# Substitutions in an antibody Fv against a RelE/ParE family toxin

The target was a bacterial type II toxin-antitoxin system RelE/ParE family toxin.

Target sequence: MSRSLAFRRQARQEFDAAGDWYERERSGLGQAFLAEVERVLQRVVSNPEAFPEVLEGIRKAVIKRFPYCLYFRIRGEVIVVLAVFHSARNPAVWRTRK

Starting Fv, numbered sequentially along each chain: VH: EVQLVQSGAEVKKPGESLKISCKGSGYAFFLSTVGWVRQMPGKGLEWMGIIDPLNLNTRYSPSFQGQVTISADKSITTAYLQWSSLKASDTAMYYCARRPFIEDDQRVYWGQGTLVTVSS VL: DIVMTQTPLSSPVTLGQPASISCRSSQSLLDQFGNTALSWLQQRPGQPPRLLIYKVSDRDSGVPDRFSGSGAGTDFTLKISRVEAEDVGVYYCMQILQLPYTFGGGTKVEIK

The two are predicted to dock like this:
Amino acid sequence: MSRSLAFRRQARQEFDAAGDWYERERSGLGQAFLAEVERVLQRVVSNPEAFPEVLEGIRKAVIKRFPYCLYFRIRGEVIVVLAVFHSARNPAVWRTRK
Amino acid sequence: EVQLVQSGAEVKKPGESLKISCKGSGYAFFLSTVGWVRQMPGKGLEWMGIIDPLNLNTRYSPSFQGQVTISADKSITTAYLQWSSLKASDTAMYYCARRPFIEDDQRVYWGQGTLVTVSS
Amino acid sequence: DIVMTQTPLSSPVTLGQPASISCRSSQSLLDQFGNTALSWLQQRPGQPPRLLIYKVSDRDSGVPDRFSGSGAGTDFTLKISRVEAEDVGVYYCMQILQLPYTFGGGTKVEIK
């Protein structure tokens, strides 16, 4: 019933970079970030339509306790993660990703 | 680079149970599927099934459905292949294989293999 | 299941000469991203499979450029432009379009 998951390469790089950055800031913080992202992704693949559409076809999931959001699109049986993006950054960086 | 390290070779008798493991390195284990492949002595490769560590869903090749159990433990980044009752025909090399959840990336990474020998 | 038919079964080659391996799929391997989900694997004696080529023609990191892949539709080819001693082994095509993933029967490349 759950859809499969795919990251745009840029989104995966953003995710990996964020995790690495938090772990450098404090031991264990990167793991806490990963745990919150995993929790969000489990919800997204289970019920993607429950997440608000913020642009045409693009939905947003908030990552609890971290200033990051996950942006994704539903493409048939696949959830495509377009961005893992710090809330303070310019959203134009990812808006052209399709 | 992601590494897959499999448990060591096993010598078993028919009727015994067995669980072999495939440990992945990397903190994003839940962002890939792990599959299992059988290679019987002198034969080609056969896809057995997969597990998605994010939701623990499994899917088996028809010829392996009901013959083995695939599972995972996310806390130690490990996938498993399990038999409740081994047969001599289960003698084979078993590989785990990992496919990352990256769009446009079809690369599959292989473990070193686990030889299972089942004989009386 | 998608059937992958691979020929020849055995390819004995003189050192330094080319080798060519064919693979045919029972249906199109085009995925939802516009890519063709066809890979080539090398298995040297006593070793696990190693990815050589994915998406028909893209070489994996560290794969020498004497390996090339091509194909269209349902017909695919792996070429080794100059076979070296280290190229001895069995080569498999593999489709990853849909589960169960399936493999060709293998082609043994050996030095004659």

All structures and effects on binding came from computed models of the complex, not from measurements.

## Round 1: heavy L31D

Aspartate replaced heavy Leu31, a CDR-H1 residue nestled against target Phe7, Arg12 and Phe15. The predicted binding outlook was strongly negative relative to the parent sequence, meaning the best design so far. No reliable binding mode emerged, probably because a charge was poorly tolerated beside two aromatic rings.

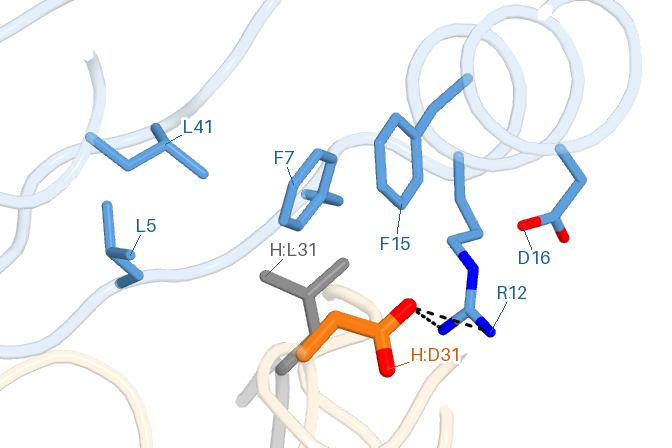
Heavy L31D, with the old side chain gray, the new one orange, and target residues including Phe7, Arg12 and Phe15 blue. Dashes in these pictures mark polar contacts in a single prediction; a bond that most other predictions lack is treated as absent in the text.

## Round 2: heavy R107K

Lysine replaced heavy Arg107 in CDR-H3, near the similarly charged target Arg9. With this substitution, the Fv was predicted to bind far worse. Its placement became uncertain, which the contacts did not explain, since the charge was conserved.

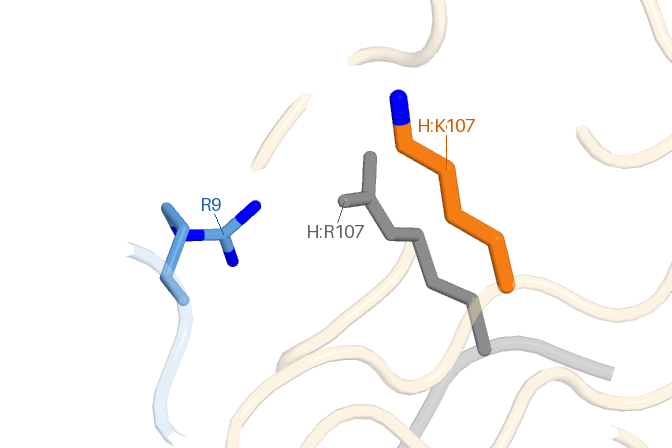
Heavy R107K beside target Arg9.

## Round 3: heavy F30P/D105Y

Proline replaced heavy Phe30, which rested on target Glu38, and tyrosine replaced heavy Asp105, which formed a salt bridge with target Arg9. Predicted affinity sank far below that of the parent sequence. The complex could not be modeled reliably, and this round alone could not assign the loss to either substitution.

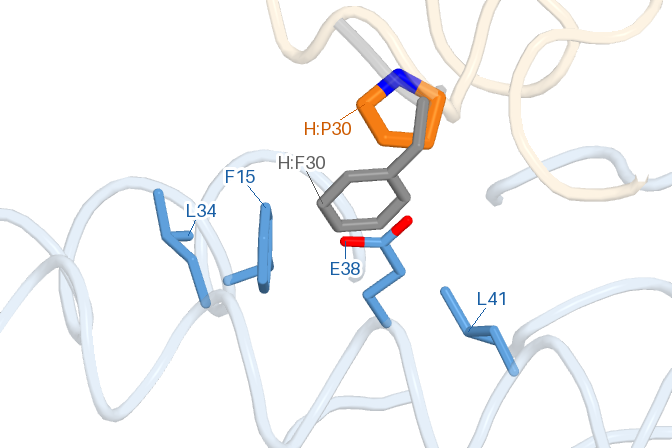
Heavy F30P overlaid on the parent's pose, near target Phe15, Leu34, Glu38 and Leu41.

## Round 4: heavy F30N

Heavy Phe30, the CDR-H1 ring lying against target Glu38, became asparagine. Modeling suggested that this loosened binding. No dependable pose resulted, and a small polar amide was probably a poor match for the partly hydrophobic helix surface nearby.

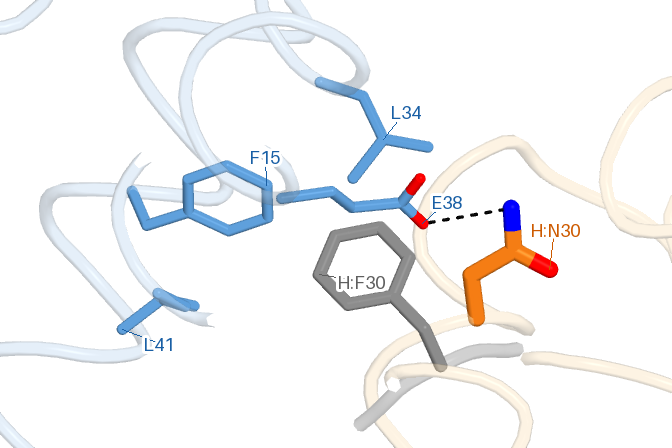
Heavy F30N near target Phe15, Leu34, Glu38 and Leu41.

## Round 5: heavy E103I

Isoleucine replaced heavy Glu103 in CDR-H3, which formed salt bridges with target Arg8 and Arg75 and a main-chain hydrogen bond with target Phe7. The predicted outlook was positive, and E103I entered the parent sequence.

Ile103 kept the hydrogen bond and packed against target Ala6, Phe7, Arg8 and Val80, while heavy Ala28 reached target Phe15. Covering this largely nonpolar strand surface apparently outweighed the salt bridges, whose benefit is often offset by the cost of stripping water from charges.

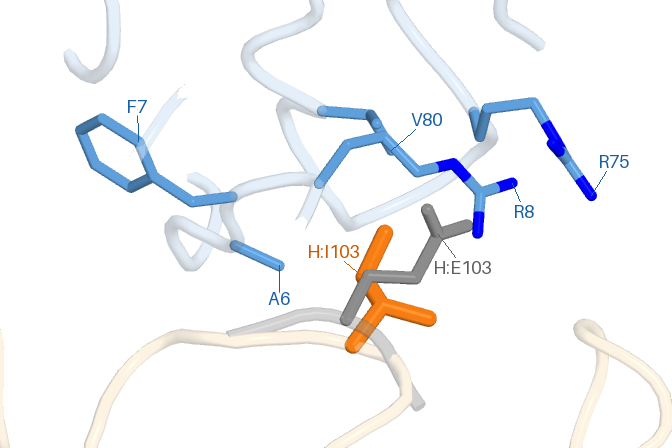
Heavy E103I among target Ala6, Phe7, Arg8, Arg75 and Val80.

## Round 6: heavy F101Y

Tyrosine replaced heavy Phe101 in CDR-H3, which touched target Leu5 and shared a main-chain hydrogen bond with target Phe7. The variant was expected to bind about as well as the parent sequence and was not adopted. Both interactions persisted, and heavy Phe30 gained contact with target Leu34. The added hydroxyl seemed to matter little.

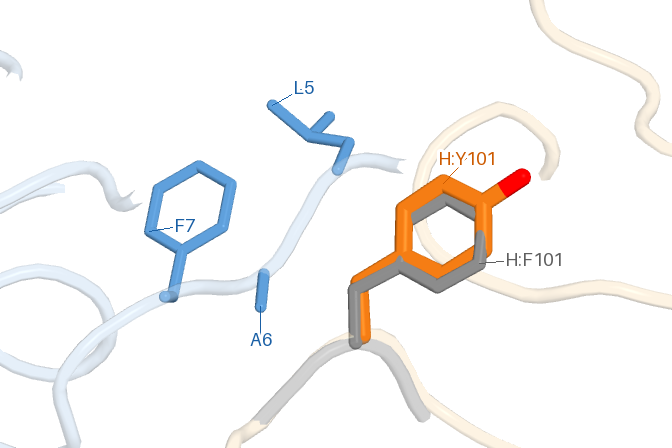
Heavy F101Y alongside target Leu5, Ala6 and Phe7.

## Round 7: heavy L54P

Proline replaced heavy Leu54 in CDR-H2, which lay against target Leu41, Gln42 and Val45 and hydrogen-bonded to Gln42 through its backbone. Computed affinity fell below that of the parent sequence. Pro54 kept only the hydrogen bond, while the backbone of heavy Leu31 gained one to target Arg12. Proline probably lacked the reach to cover this helix face.

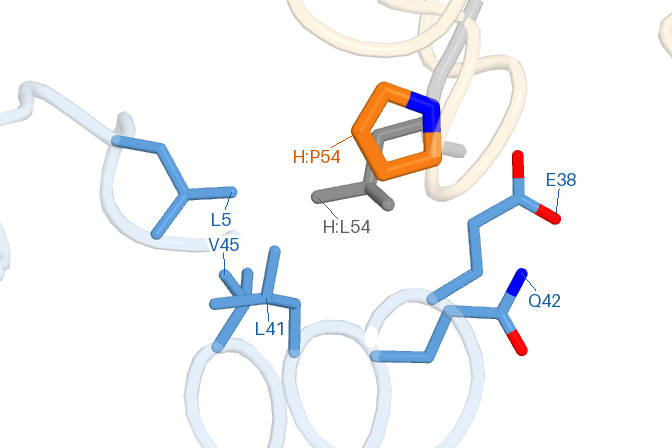
Heavy L54P facing target Leu41, Gln42 and Val45.

## Round 8: heavy D105Y

Heavy Asp105, the CDR-H3 salt-bridge partner of target Arg9, became tyrosine on its own. Modeling indicated much looser binding. The Fv found no convincing position, possibly because a bulky neutral ring had displaced the charge pair. This substitution might therefore have sufficed for the loss in round 3.

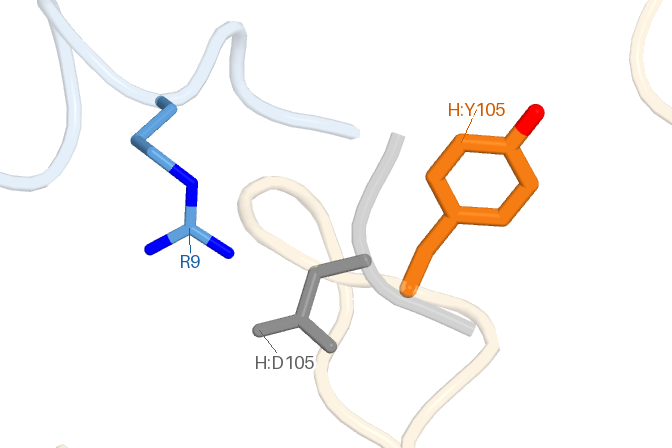
Heavy D105Y overlaid on the parent's pose, beside target Arg9.

## Round 9: heavy L54I

Heavy Leu54, in contact with target Leu41, Gln42 and Val45, became its isomer isoleucine. The predicted outlook was negative. Ile54 retained the Leu41 and Gln42 interactions but lost Val45, and heavy Ala28 left target Phe15. Hydrophobicity alone seemed insufficient, with the position of the branch also affecting the fit.

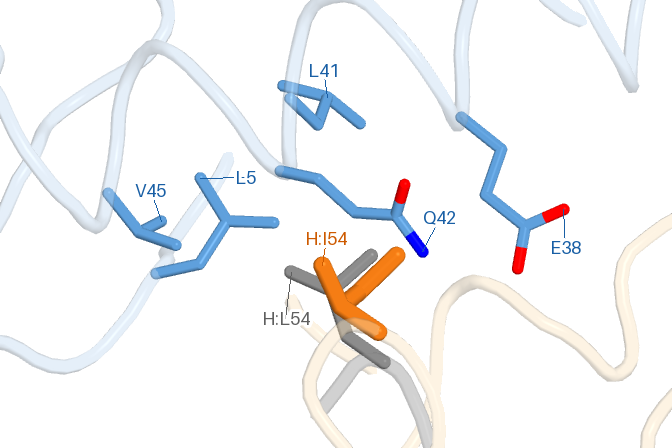
Heavy L54I next to target Leu41, Gln42 and Val45.

## Round 10: light F33L

Leucine replaced light Phe33 in CDR-L1, which covered target Arg75, Val78 and Val80. With F33L in place, the Fv was predicted to bind far worse.

Leu33 only grazed Arg75, suggesting that this patch needed the broad ring. Contacts also shifted elsewhere: heavy Leu54 exchanged target Val45 for Glu38, heavy Phe30 reached target Leu34, and the heavy Leu31 backbone bonded to target Arg12.

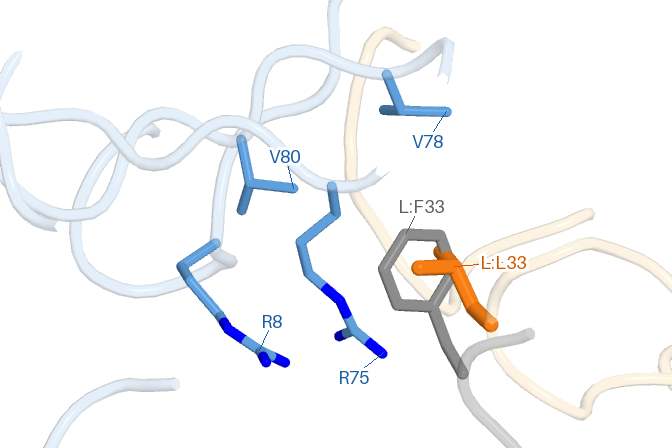
Light F33L near target Arg8, Arg75, Val78 and Val80.

## Round 11: heavy Y27M/I103F

Methionine replaced heavy Tyr27 in CDR-H1, which touched target Leu34, and phenylalanine replaced heavy Ile103, which contacted target Ala6, Phe7, Arg8 and Val80. Predicted affinity dropped far below that of the parent sequence.

Met27 touched target Phe15, Gly19, Gly30 and Leu34, and its backbone bonded to Arg12. Phe103 kept its main-chain bond but traded packing on target Phe7 for Arg75. Heavy Ala28, heavy Leu54 and light Phe33 lost target Phe15, Val45 and Val80, respectively. The new contacts may have compromised the wider fit, although neither substitution was isolated.

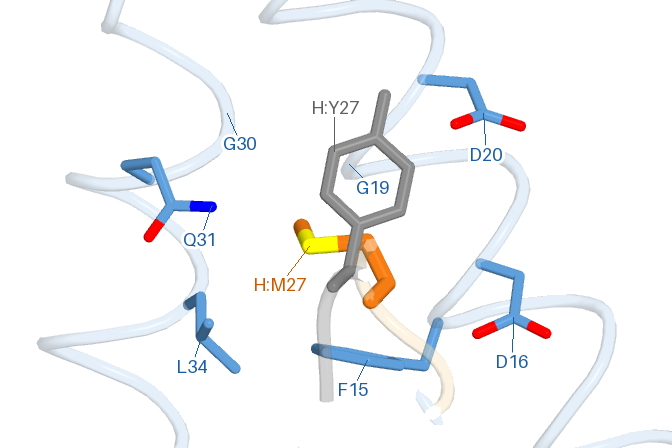
Heavy Y27M among target Phe15, Gly19, Gly30 and Leu34.

## Round 12: heavy D52N/P100E

Asparagine replaced heavy Asp52 in CDR-H2, which had no persistent target contact, and glutamate replaced heavy Pro100 in CDR-H3, which brushed target Arg12. The modeled complex suggested tighter binding, and both substitutions were carried forward. Glu100 formed a salt bridge with Arg12, while Asn52 remained without a steady partner. The charge pair was a plausible contributor, but the two effects were not separated.

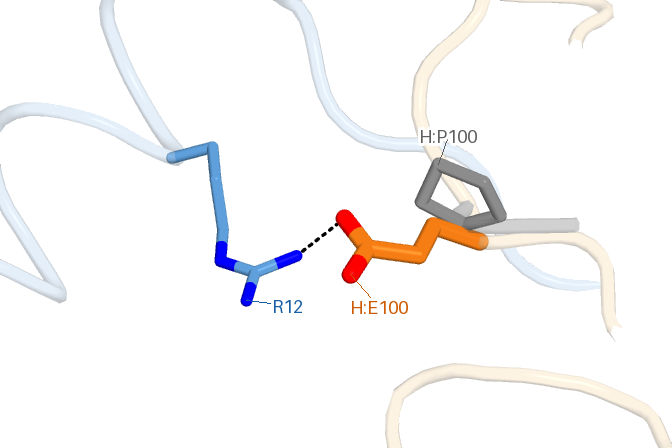
Heavy P100E beside target Arg12.

## Round 13: heavy L54Y/light Q32D

Tyrosine replaced heavy Leu54, which sat on target Leu41, Gln42 and Val45, and aspartate replaced light Gln32 in CDR-L1, which hydrogen-bonded to the backbone of target Arg75. The predicted outlook was strongly negative.

Tyr54 kept only its backbone bond to Gln42, Asp32 bonded to Arg75 through its own backbone instead, and heavy Phe30 lost target Leu41. Either reduced packing or altered hydrogen bonding could have contributed.

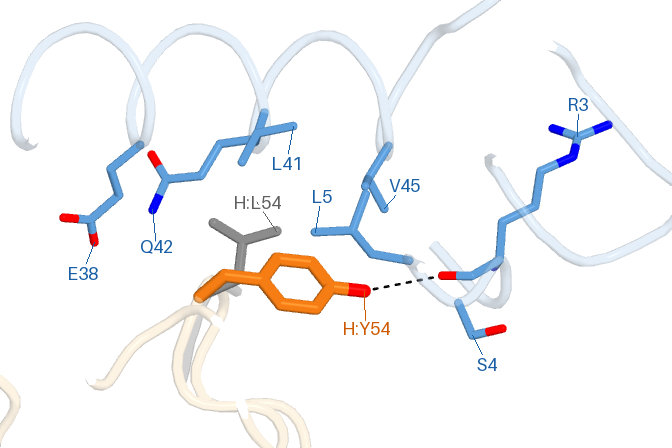
Heavy L54Y near target Leu5, Leu41, Gln42 and Val45.

## Round 14: heavy F30P

Proline replaced heavy Phe30, which by now contacted target Leu34, Glu38 and Leu41. The variant was expected to bind worse. Pro30 touched only Glu38, and heavy Leu54 lost target Val45, although heavy Asn57 gained a hydrogen bond to target Ser2. Together with F30N, this suggested a preference for a large nonpolar side chain here.

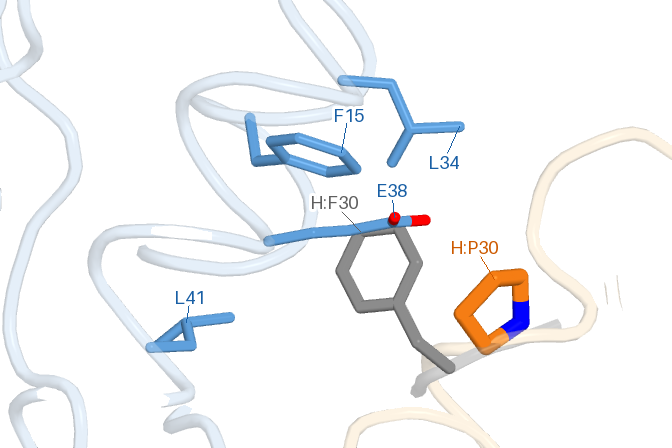
Heavy F30P facing target Phe15, Leu34, Glu38 and Leu41.

## Round 15: heavy L54Y

Heavy Leu54, packed against target Leu41, Gln42 and Val45, became tyrosine with no other change. Computed affinity sank below that of the parent sequence.

Tyr54 touched only Val45, and heavy Phe30, light Gln32 and light Phe33 lost interactions with target Leu41, Arg75 and Val78, respectively. The ring was probably too bulky. The larger loss in round 13 implied an added cost from light Q32D.

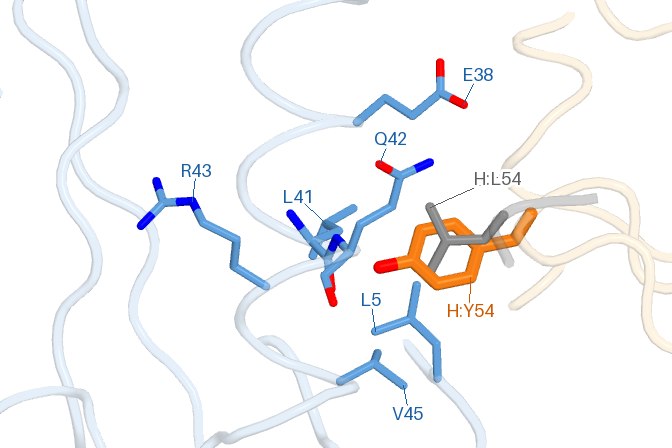
Heavy L54Y beside target Glu38, Leu41, Gln42 and Val45.

## Round 16: heavy I103E/light Q32I

Heavy Ile103, which covered target Ala6, Phe7, Arg8 and Val80, reverted to glutamate, and light Gln32, bonded to the target Arg75 backbone, became isoleucine. The model pointed to looser binding.

Glu103 kept its main-chain bond and both touched and ion-paired with Arg8, but lost its other packing. Ile32 touched target Val78 and bonded to Arg75 through its own backbone, while light Phe33 shifted from target Arg75 and Val78 to Ala6 and Arg8. The result was consistent with round 5, though light Q32I may have contributed.

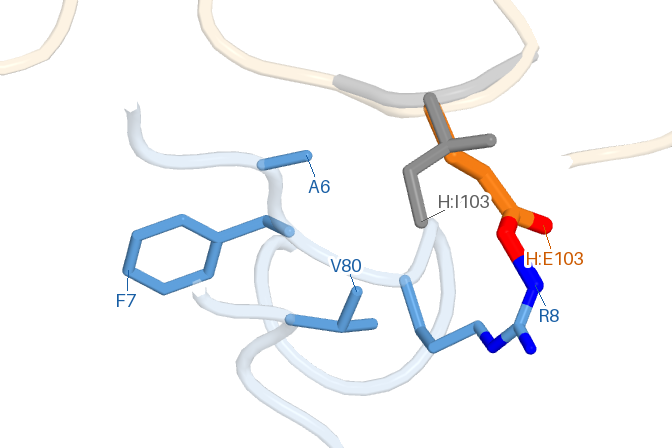
Heavy I103E among target Ala6, Phe7, Arg8 and Val80.

## Round 17: heavy P53F

Phenylalanine replaced heavy Pro53, a CDR-H2 residue with no sustained target contact. The predicted outlook was positive, and P53F was retained. Phe53 made no lasting contact either, and heavy Phe30 lost target Leu41, so the contacts did not explain the gain.

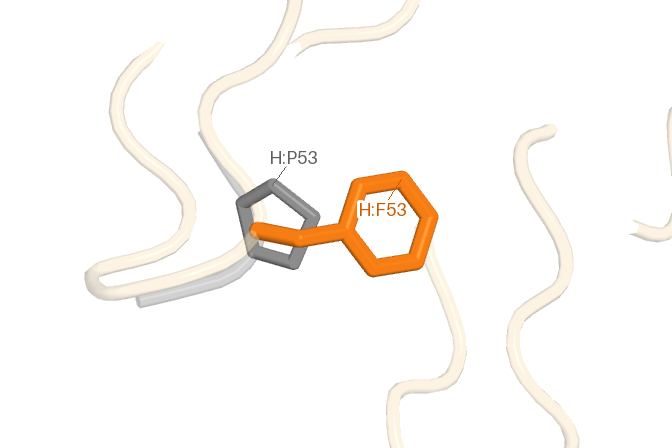
Heavy P53F, with no target residue near enough to be drawn.

## Final design and target preferences

The best design carried heavy D52N/P53F/P100E/E103I. It had a confidently modeled interface and was predicted to bind far better than the starting Fv.

Final sequence: VH: EVQLVQSGAEVKKPGESLKISCKGSGYAFFLSTVGWVRQMPGKGLEWMGIINFLNLNTRYSPSFQGQVTISADKSITTAYLQWSSLKASDTAMYYCARREFIIDDQRVYWGQGTLVTVSS VL: DIVMTQTPLSSPVTLGQPASISCRSSQSLLDQFGNTALSWLQQRPGQPPRLLIYKVSDRDSGVPDRFSGSGAGTDFTLKISRVEAEDVGVYYCMQILQLPYTFGGGTKVEIK

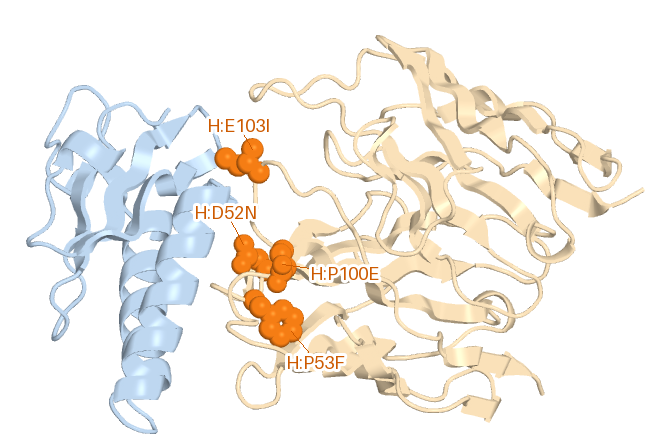
The final complex, with the target pale blue, the Fv pale orange, and side chains differing from the start as orange spheres.

The predictions favored well-fitted nonpolar side chains on the target's helices and strands. Along the helices, these were heavy Leu31 by target Arg12 and Phe15, heavy Phe30 by target Glu38, and heavy Leu54 by target Leu41 and Gln42. Along the strands, they were heavy Ile103 by target Ala6 and Val80, light Phe33 over target Arg75, Val78 and Val80, and either phenylalanine or tyrosine at heavy 101. Heavy 101 and 103 also held target Phe7 through main-chain hydrogen bonds.

The models further favored keeping heavy Asp105, heavy Arg107 and probably light Gln32, and adding heavy D52N/P100E and P53F, although the salt bridges of heavy Glu100 and Asp105 were not evident in the final complex. They disfavored aspartate at heavy 31, small residues at heavy 30, leucine at light 33, and shorter, bulkier or differently branched side chains at heavy 54.